Mutations in an antibody Fv modelled against SdpR

The target was the transcriptional repressor SdpR from Pirellulaceae.

Target sequence (residues cited without a prefix): MPPTSKSNDIFSAIAEPNRRGLVSLLARLGPMTVGAIVESTELSQPSVSKHLSVLFEVGVVSVDRQGKHRIYKLEAAKLKAVYDWSKSFESLWDHQLARIKTKAESRAFEARKNN

Starting Fv (heavy chain H: and light chain L:, each numbered sequentially): VH: EVKLHQSGAELVNPGASVKISCKAPGYDLTKQYTEWVKQRPGHGLEWIGEIKPKTGTTNYNEKFKDKATFTADTSSNTAYMQLSSLTSDDSAVYYCAKQRFSYWGQGTTVTVSS VL: DIELTQSPSSMYASLGERVTITCKASQDIEDDLNWFQQKPGKSPKTLIYHASILKDGVPSRFSGSGSGQDYSLIISSLEFEDMGIYYCLQDDSLPDTFGGGTKLELK

All structures and binding outcomes described here were predicted by computation, and none was measured.

1. H:Asn59→Gln, in CDR-H2, was strongly disfavored by the calculation relative to the starting design. The asparagine had only grazed Arg65, and the variant could not be placed reliably on the target. So faint a contact did not explain the cost of one extra methylene group.

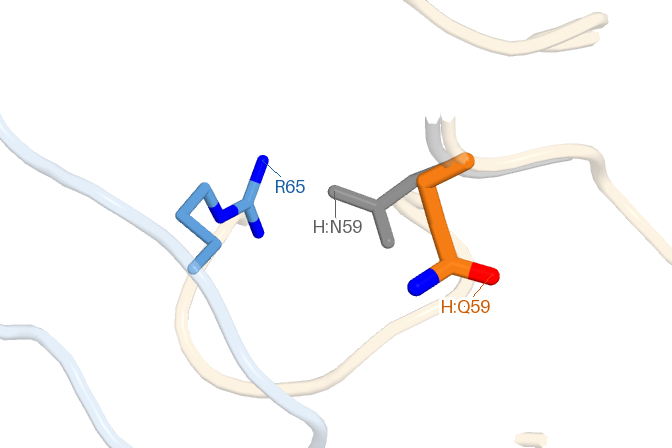
H:Asn59→Gln near Arg65, with the variant laid onto the earlier pose (old side chain gray, new orange, target residues blue). These views use one predicted model apiece and draw its polar contacts as dashes; the text goes by what most predictions agree on, which may be fewer bonds.

2. The calculation disfavored H:Gln99→Gly + L:Asp31→Gly, in CDR-H3 and CDR-L1. The glutamine had rested against Phe56 and hydrogen-bonded to the backbone of Phe56 and Glu57, whereas glycine merely brushed Phe56. L:Gly31 came lightly against Gln45, where aspartate had held no lasting contact. The Fv shifted, gaining a salt bridge to Arg70 but losing hydrogen bonds to Arg65 and Glu57. Removing the glutamine's anchorage was a plausible, though unisolated, cause.

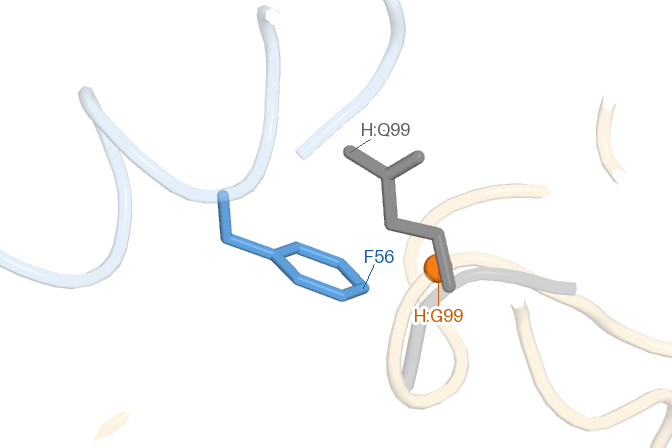
H:Gln99→Gly beside Phe56, with the old binder laid onto the new pose.

3. L:His50→Gln, in CDR-L2, was heavily disfavored. Histidine had lain against the helical residues Ser49, Lys50 and Ser53 and hydrogen-bonded to Ser53; the variant yielded no dependable model of the complex. Glutamine can also form hydrogen bonds, which suggested that the flat ring itself mattered.

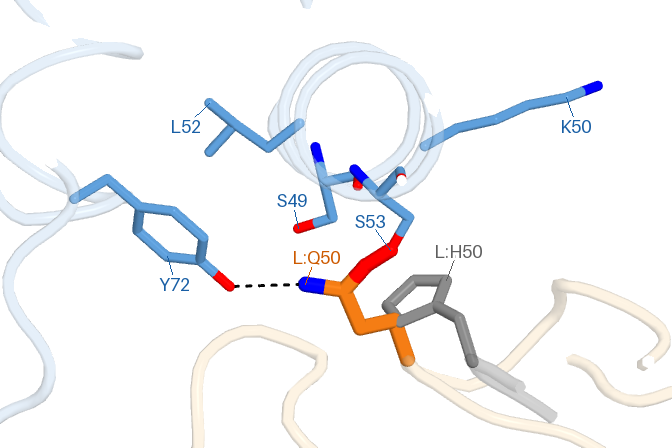
L:His50→Gln with Ser49, Lys50 and Ser53.

4. H:Asp28→Glu + H:Gln32→Gly, both in CDR-H1, were also strongly disfavored. H:Asp28 had lightly touched Lys78, and H:Gln32 had skimmed Phe56, Gly59, Val61 and Ser62. The variant's placement was uncertain. Glycine may have loosened the loop, but these weak contacts offered no clear explanation.

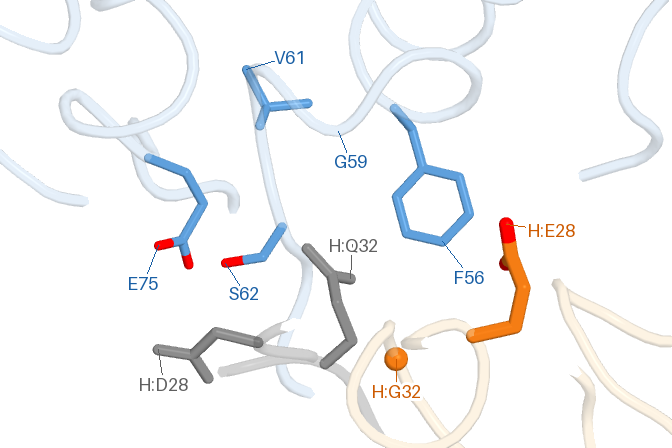
H:Asp28→Glu + H:Gln32→Gly with Phe56, Gly59, Val61 and Ser62.

5. The calculation weighed heavily against H:Tyr33→Asn + H:Tyr103→Ile, in CDR-H1 and CDR-H3. H:Tyr33 had leaned on Arg65 and hydrogen-bonded to its backbone, while H:Tyr103 had no persistent target contact. No trustworthy binding mode emerged. Losing the ring at H:33 may have contributed, although the second mutation could have disturbed its own loop.

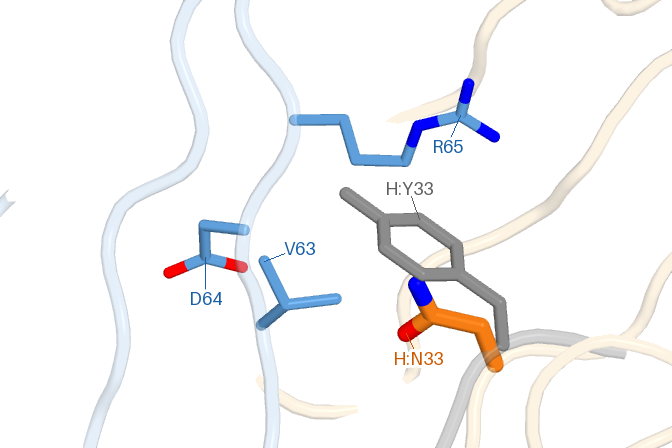
H:Tyr33→Asn near Val63, Asp64 and Arg65, with the variant laid onto the earlier pose.

6. L:Ser93→Asp, in CDR-L3, was favored, and this candidate became the current lead. Serine had only brushed Arg65 and Lys68; aspartate settled against Lys68 and hydrogen-bonded to its backbone. Alongside it, L:Asp92 gained a salt bridge to Lys68 and L:Leu94 met Gly67. Added negative charge probably suited this basic target loop.

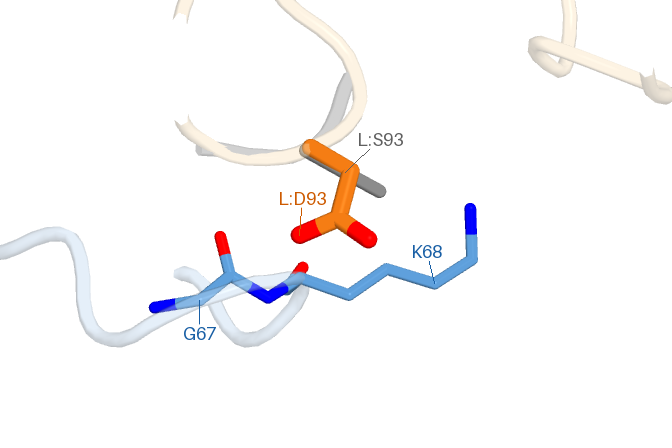
L:Ser93→Asp with Gly67 and Lys68.

7. L:Asp32→Glu, in CDR-L1, left the calculation indifferent and was not kept. Glutamate preserved the salt bridge to Arg70, lay against that residue and added a hydrogen bond to Ser49. The charge pairing, available to either acid, seemed to be what counted.

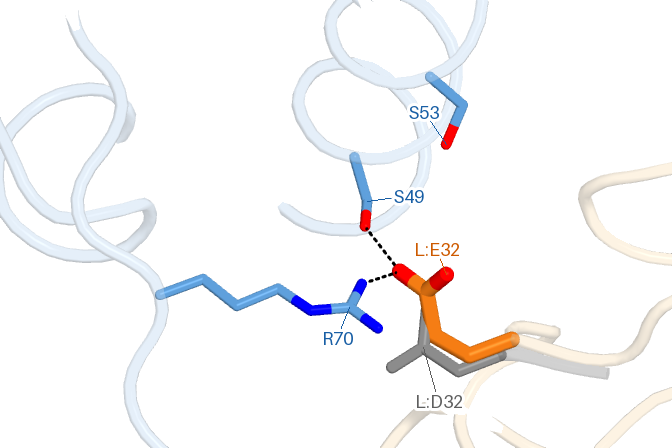
L:Asp32→Glu with Ser49, Ser53 and Arg70.

8. The CDR-H1 pair H:Lys31→Gly + H:Tyr33→His was favored and joined L:Asp93 in the current lead. Glycine gave up lysine's salt bridge to Glu75. Histidine only grazed Val63 and Asp64, where tyrosine had covered Asp64 and Arg65 and bonded to the Arg65 backbone. H:Gln99 lost its bond to Phe56, but H:Gln32 gained one to the Val61 backbone and L:Leu94 reached Gln66. Smaller side chains may have let the loop settle against the target strand, even though H:Lys54 now approached the like-charged Lys73.

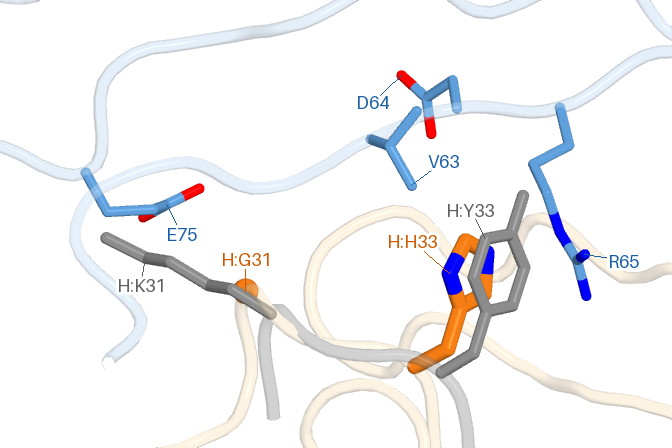
H:Lys31→Gly + H:Tyr33→His with Val63, Asp64, Arg65 and Glu75.

9. The calculation favored H:Lys54→Glu + H:Arg100→Gly, in CDR-H2 and CDR-H3, and both entered the current lead. Glutamate made no lasting contact but removed a positive charge near Lys73. Glycine retained only a trace of arginine's contact with Phe56. H:His33 closed onto Asp64, while H:Lys52 lost its bond to the Val63 backbone and drew near Lys73. Less positive charge facing a basic surface may have helped, but neither mutation was tested alone.

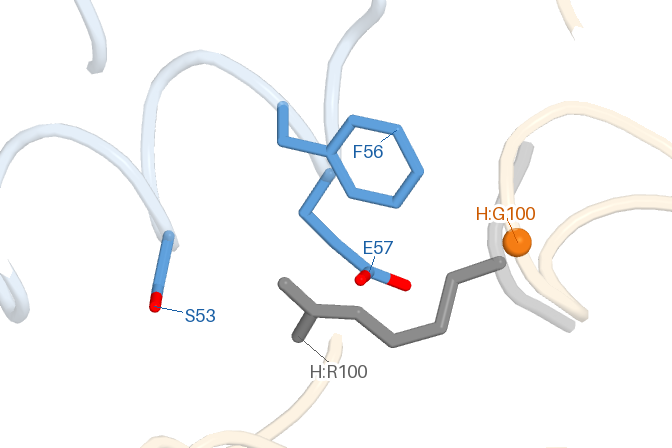
H:Arg100→Gly with Ser53, Phe56 and Glu57.

10. H:Gly31→Gln + H:His33→Ile, in CDR-H1, were disfavored. Glutamine pressed against Glu75, which glycine had scarcely reached. In the current lead, histidine hydrogen-bonded to the Val63 backbone and lay against Asp64; isoleucine simply abutted Val63. Its nonpolar side chain could not supply that bond, a loss that new bonds elsewhere, to Ser62 and Arg65, apparently did not offset.

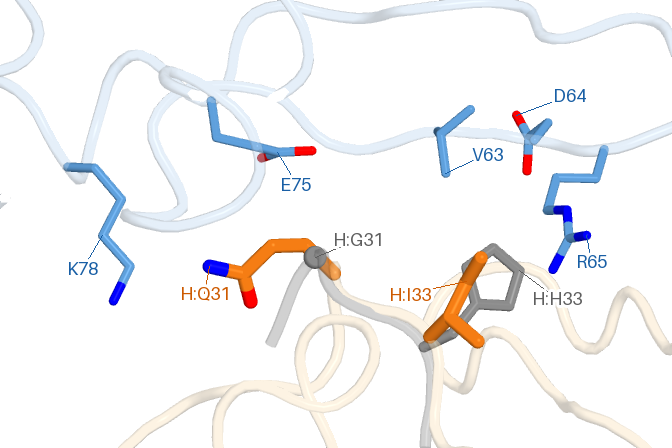
H:Gly31→Gln + H:His33→Ile with Val63, Asp64 and Glu75.

11. H:Asp28→Ala, in CDR-H1, was neither favored nor disfavored, and the current lead stood. A slight contact with Lys78 gave way to a hydrogen bond from the binder's backbone, implying that the acidic side chain was dispensable.

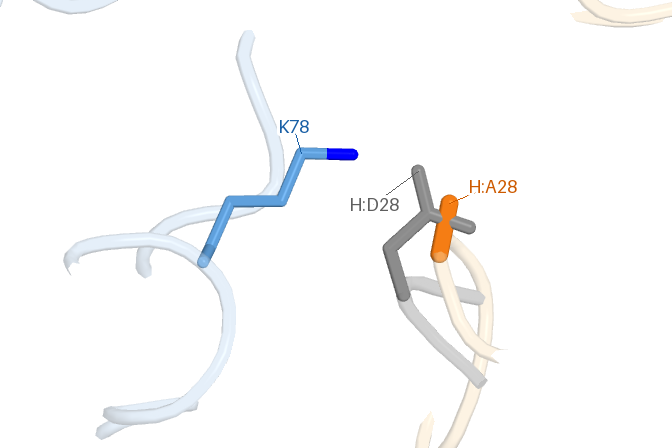
H:Asp28→Ala beside Lys78.

12. L:Asp32→Glu, retried in the current lead, again made no appreciable difference to the calculation and was set aside. Both acids formed the salt bridge to Arg70, this time without the extra bond to Ser49.

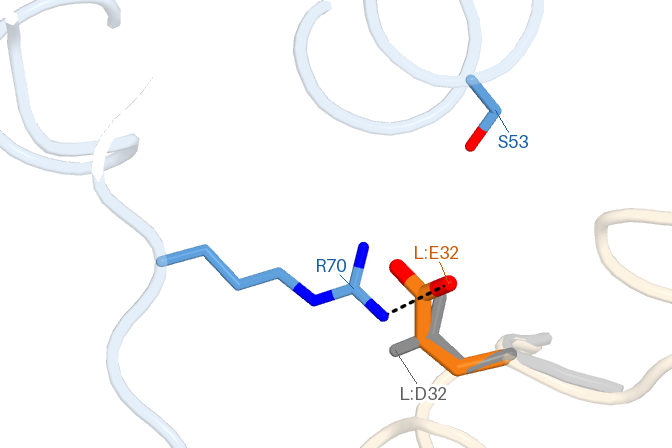
L:Asp32→Glu with Ser53 and Arg70.

13. The calculation disfavored H:Gly31→Met + H:Ser102→Met, in CDR-H1 and CDR-H3. H:Met31 made fuller contact with Glu75 than glycine had. Serine had hydrogen-bonded to both the side chain and backbone of Glu57, whereas H:Met102 only rested against it. The salt bridge from L:Lys55 to Glu57 and the contact of L:Tyr49 with Val54 also vanished. Depriving Glu57 of polar partners was probably part of the cost.

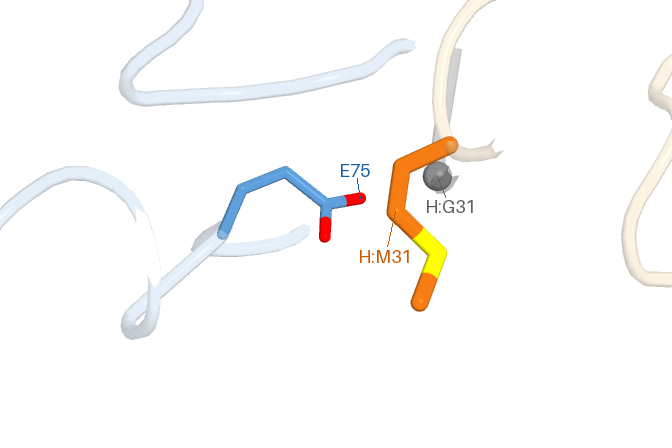
H:Gly31→Met beside Glu75.

14. H:Asn59→Tyr + H:Tyr103→Arg, in CDR-H2 and CDR-H3, were disfavored. H:Asn59 by now hydrogen-bonded to the Arg65 backbone, and its replacement held no stable contact. H:Tyr103 had grazed Asn8, whereas arginine brought positive charge near Lys6. H:Gln32 and H:His33 lost their bonds to the target strand, although H:Gln99 gained one. As in candidate 1, a larger residue at H:59 may have fitted poorly, with repulsion a possible added cost here.

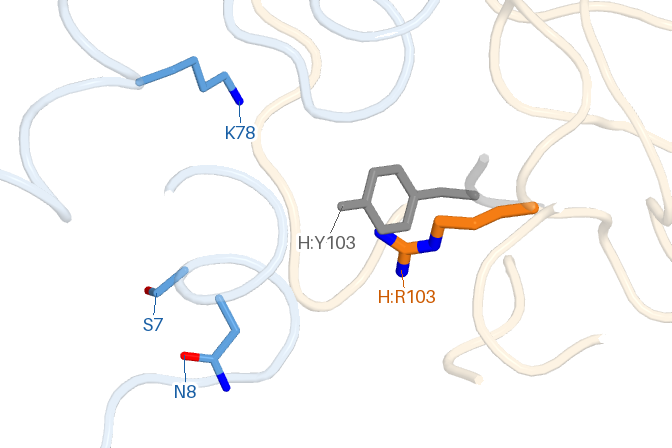
H:Tyr103→Arg with Ser7, Asn8 and Lys78.

15. H:Gly31→Val + L:Lys55→Ala, in CDR-H1 and CDR-L2, were strongly disfavored. Valine filled space against Glu75 and Lys78, while alanine abolished the salt bridge to Glu57. The Fv moved: H:Lys98 paired with Glu57 instead, H:Gln32 turned to Phe56, and the bonds to the Val61 and Val63 backbone were lost. Either added bulk or the missing charge could have displaced it.

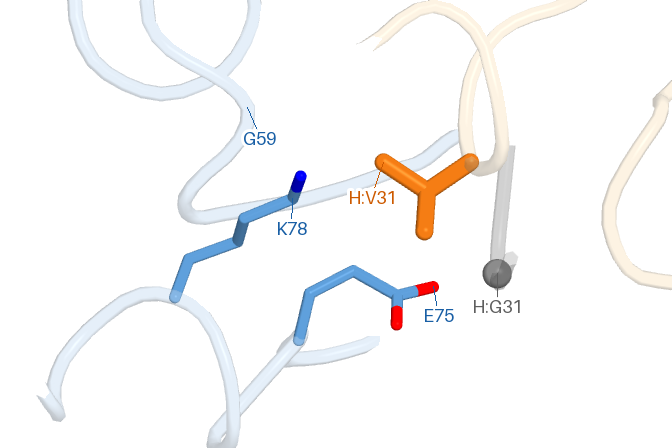
H:Gly31→Val with Gly59, Glu75 and Lys78.

16. The calculation was indifferent to L:Lys55→Arg, in CDR-L2, so lysine was retained. Arginine kept the salt bridge to Glu57 and added close contact with it, suggesting that either positive side chain would serve.

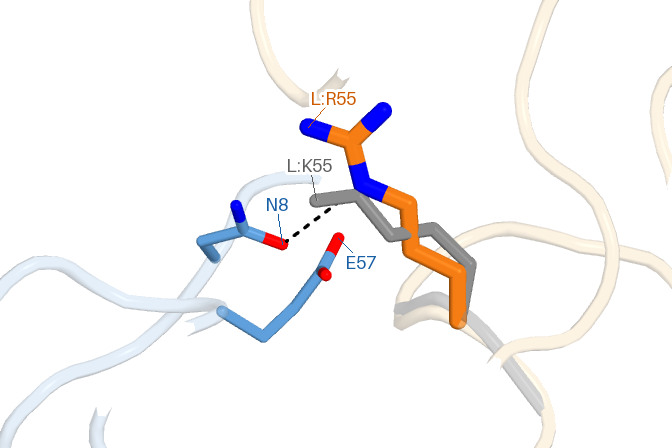
L:Lys55→Arg with Asn8 and Glu57.

The best design overall was candidate 9, carrying H:Lys31→Gly + H:Tyr33→His + H:Lys54→Glu + H:Arg100→Gly + L:Ser93→Asp. The calculation strongly favored it over the starting design, and its interface was modelled with confidence.

Final sequence: VH: EVKLHQSGAELVNPGASVKISCKAPGYDLTGQHTEWVKQRPGHGLEWIGEIKPETGTTNYNEKFKDKATFTADTSSNTAYMQLSSLTSDDSAVYYCAKQGFSYWGQGTTVTVSS VL: DIELTQSPSSMYASLGERVTITCKASQDIEDDLNWFQQKPGKSPKTLIYHASILKDGVPSRFSGSGSGQDYSLIISSLEFEDMGIYYCLQDDDLPDTFGGGTKLELK

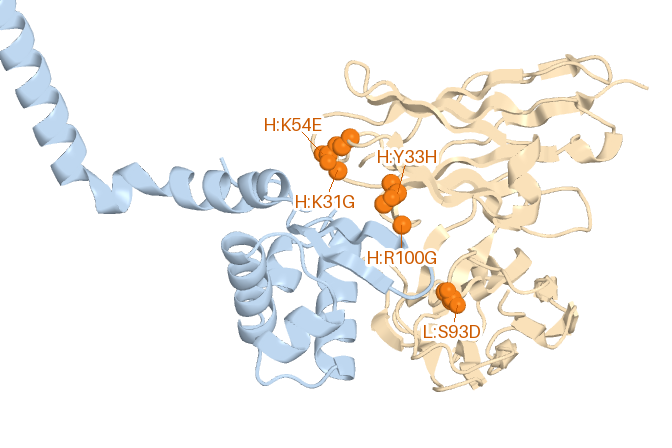
The final complex, with the target pale blue, the binder pale orange and the side chains that differ from the start as orange spheres.

The predictions favored acidic side chains facing the target's basic Arg65, Lys68 and Arg70. H:Glu35, H:Glu50 and L:Asp96 paired with Arg65, L:Asp92 and L:Asp93 engaged Lys68, and L:Asp91 and either acid at L:32 met Arg70. L:Leu94 lay along Arg65 to Gly67. The neighboring strand suited hydrogen-bonding residues, with H:Gln32, H:His33 and H:Asn59 binding the backbone of Val61, Val63 and Arg65, while H:Lys52 paired with Asp64. On the helix, the predictions favored the ring of L:His50, flanked by L:Tyr49 and L:Ile53, and polar partners for Glu57: H:Gln99, H:Ser102 and lysine or arginine at L:55.

Single mutations argued against glutamine at L:50 or H:59. Less certainly, since the evidence came from pairs, the predictions favored glycine at H:31 and discouraged stripping Glu57 of its partners, removing the ring at H:33, or adding positive charge near Lys6 and Lys73.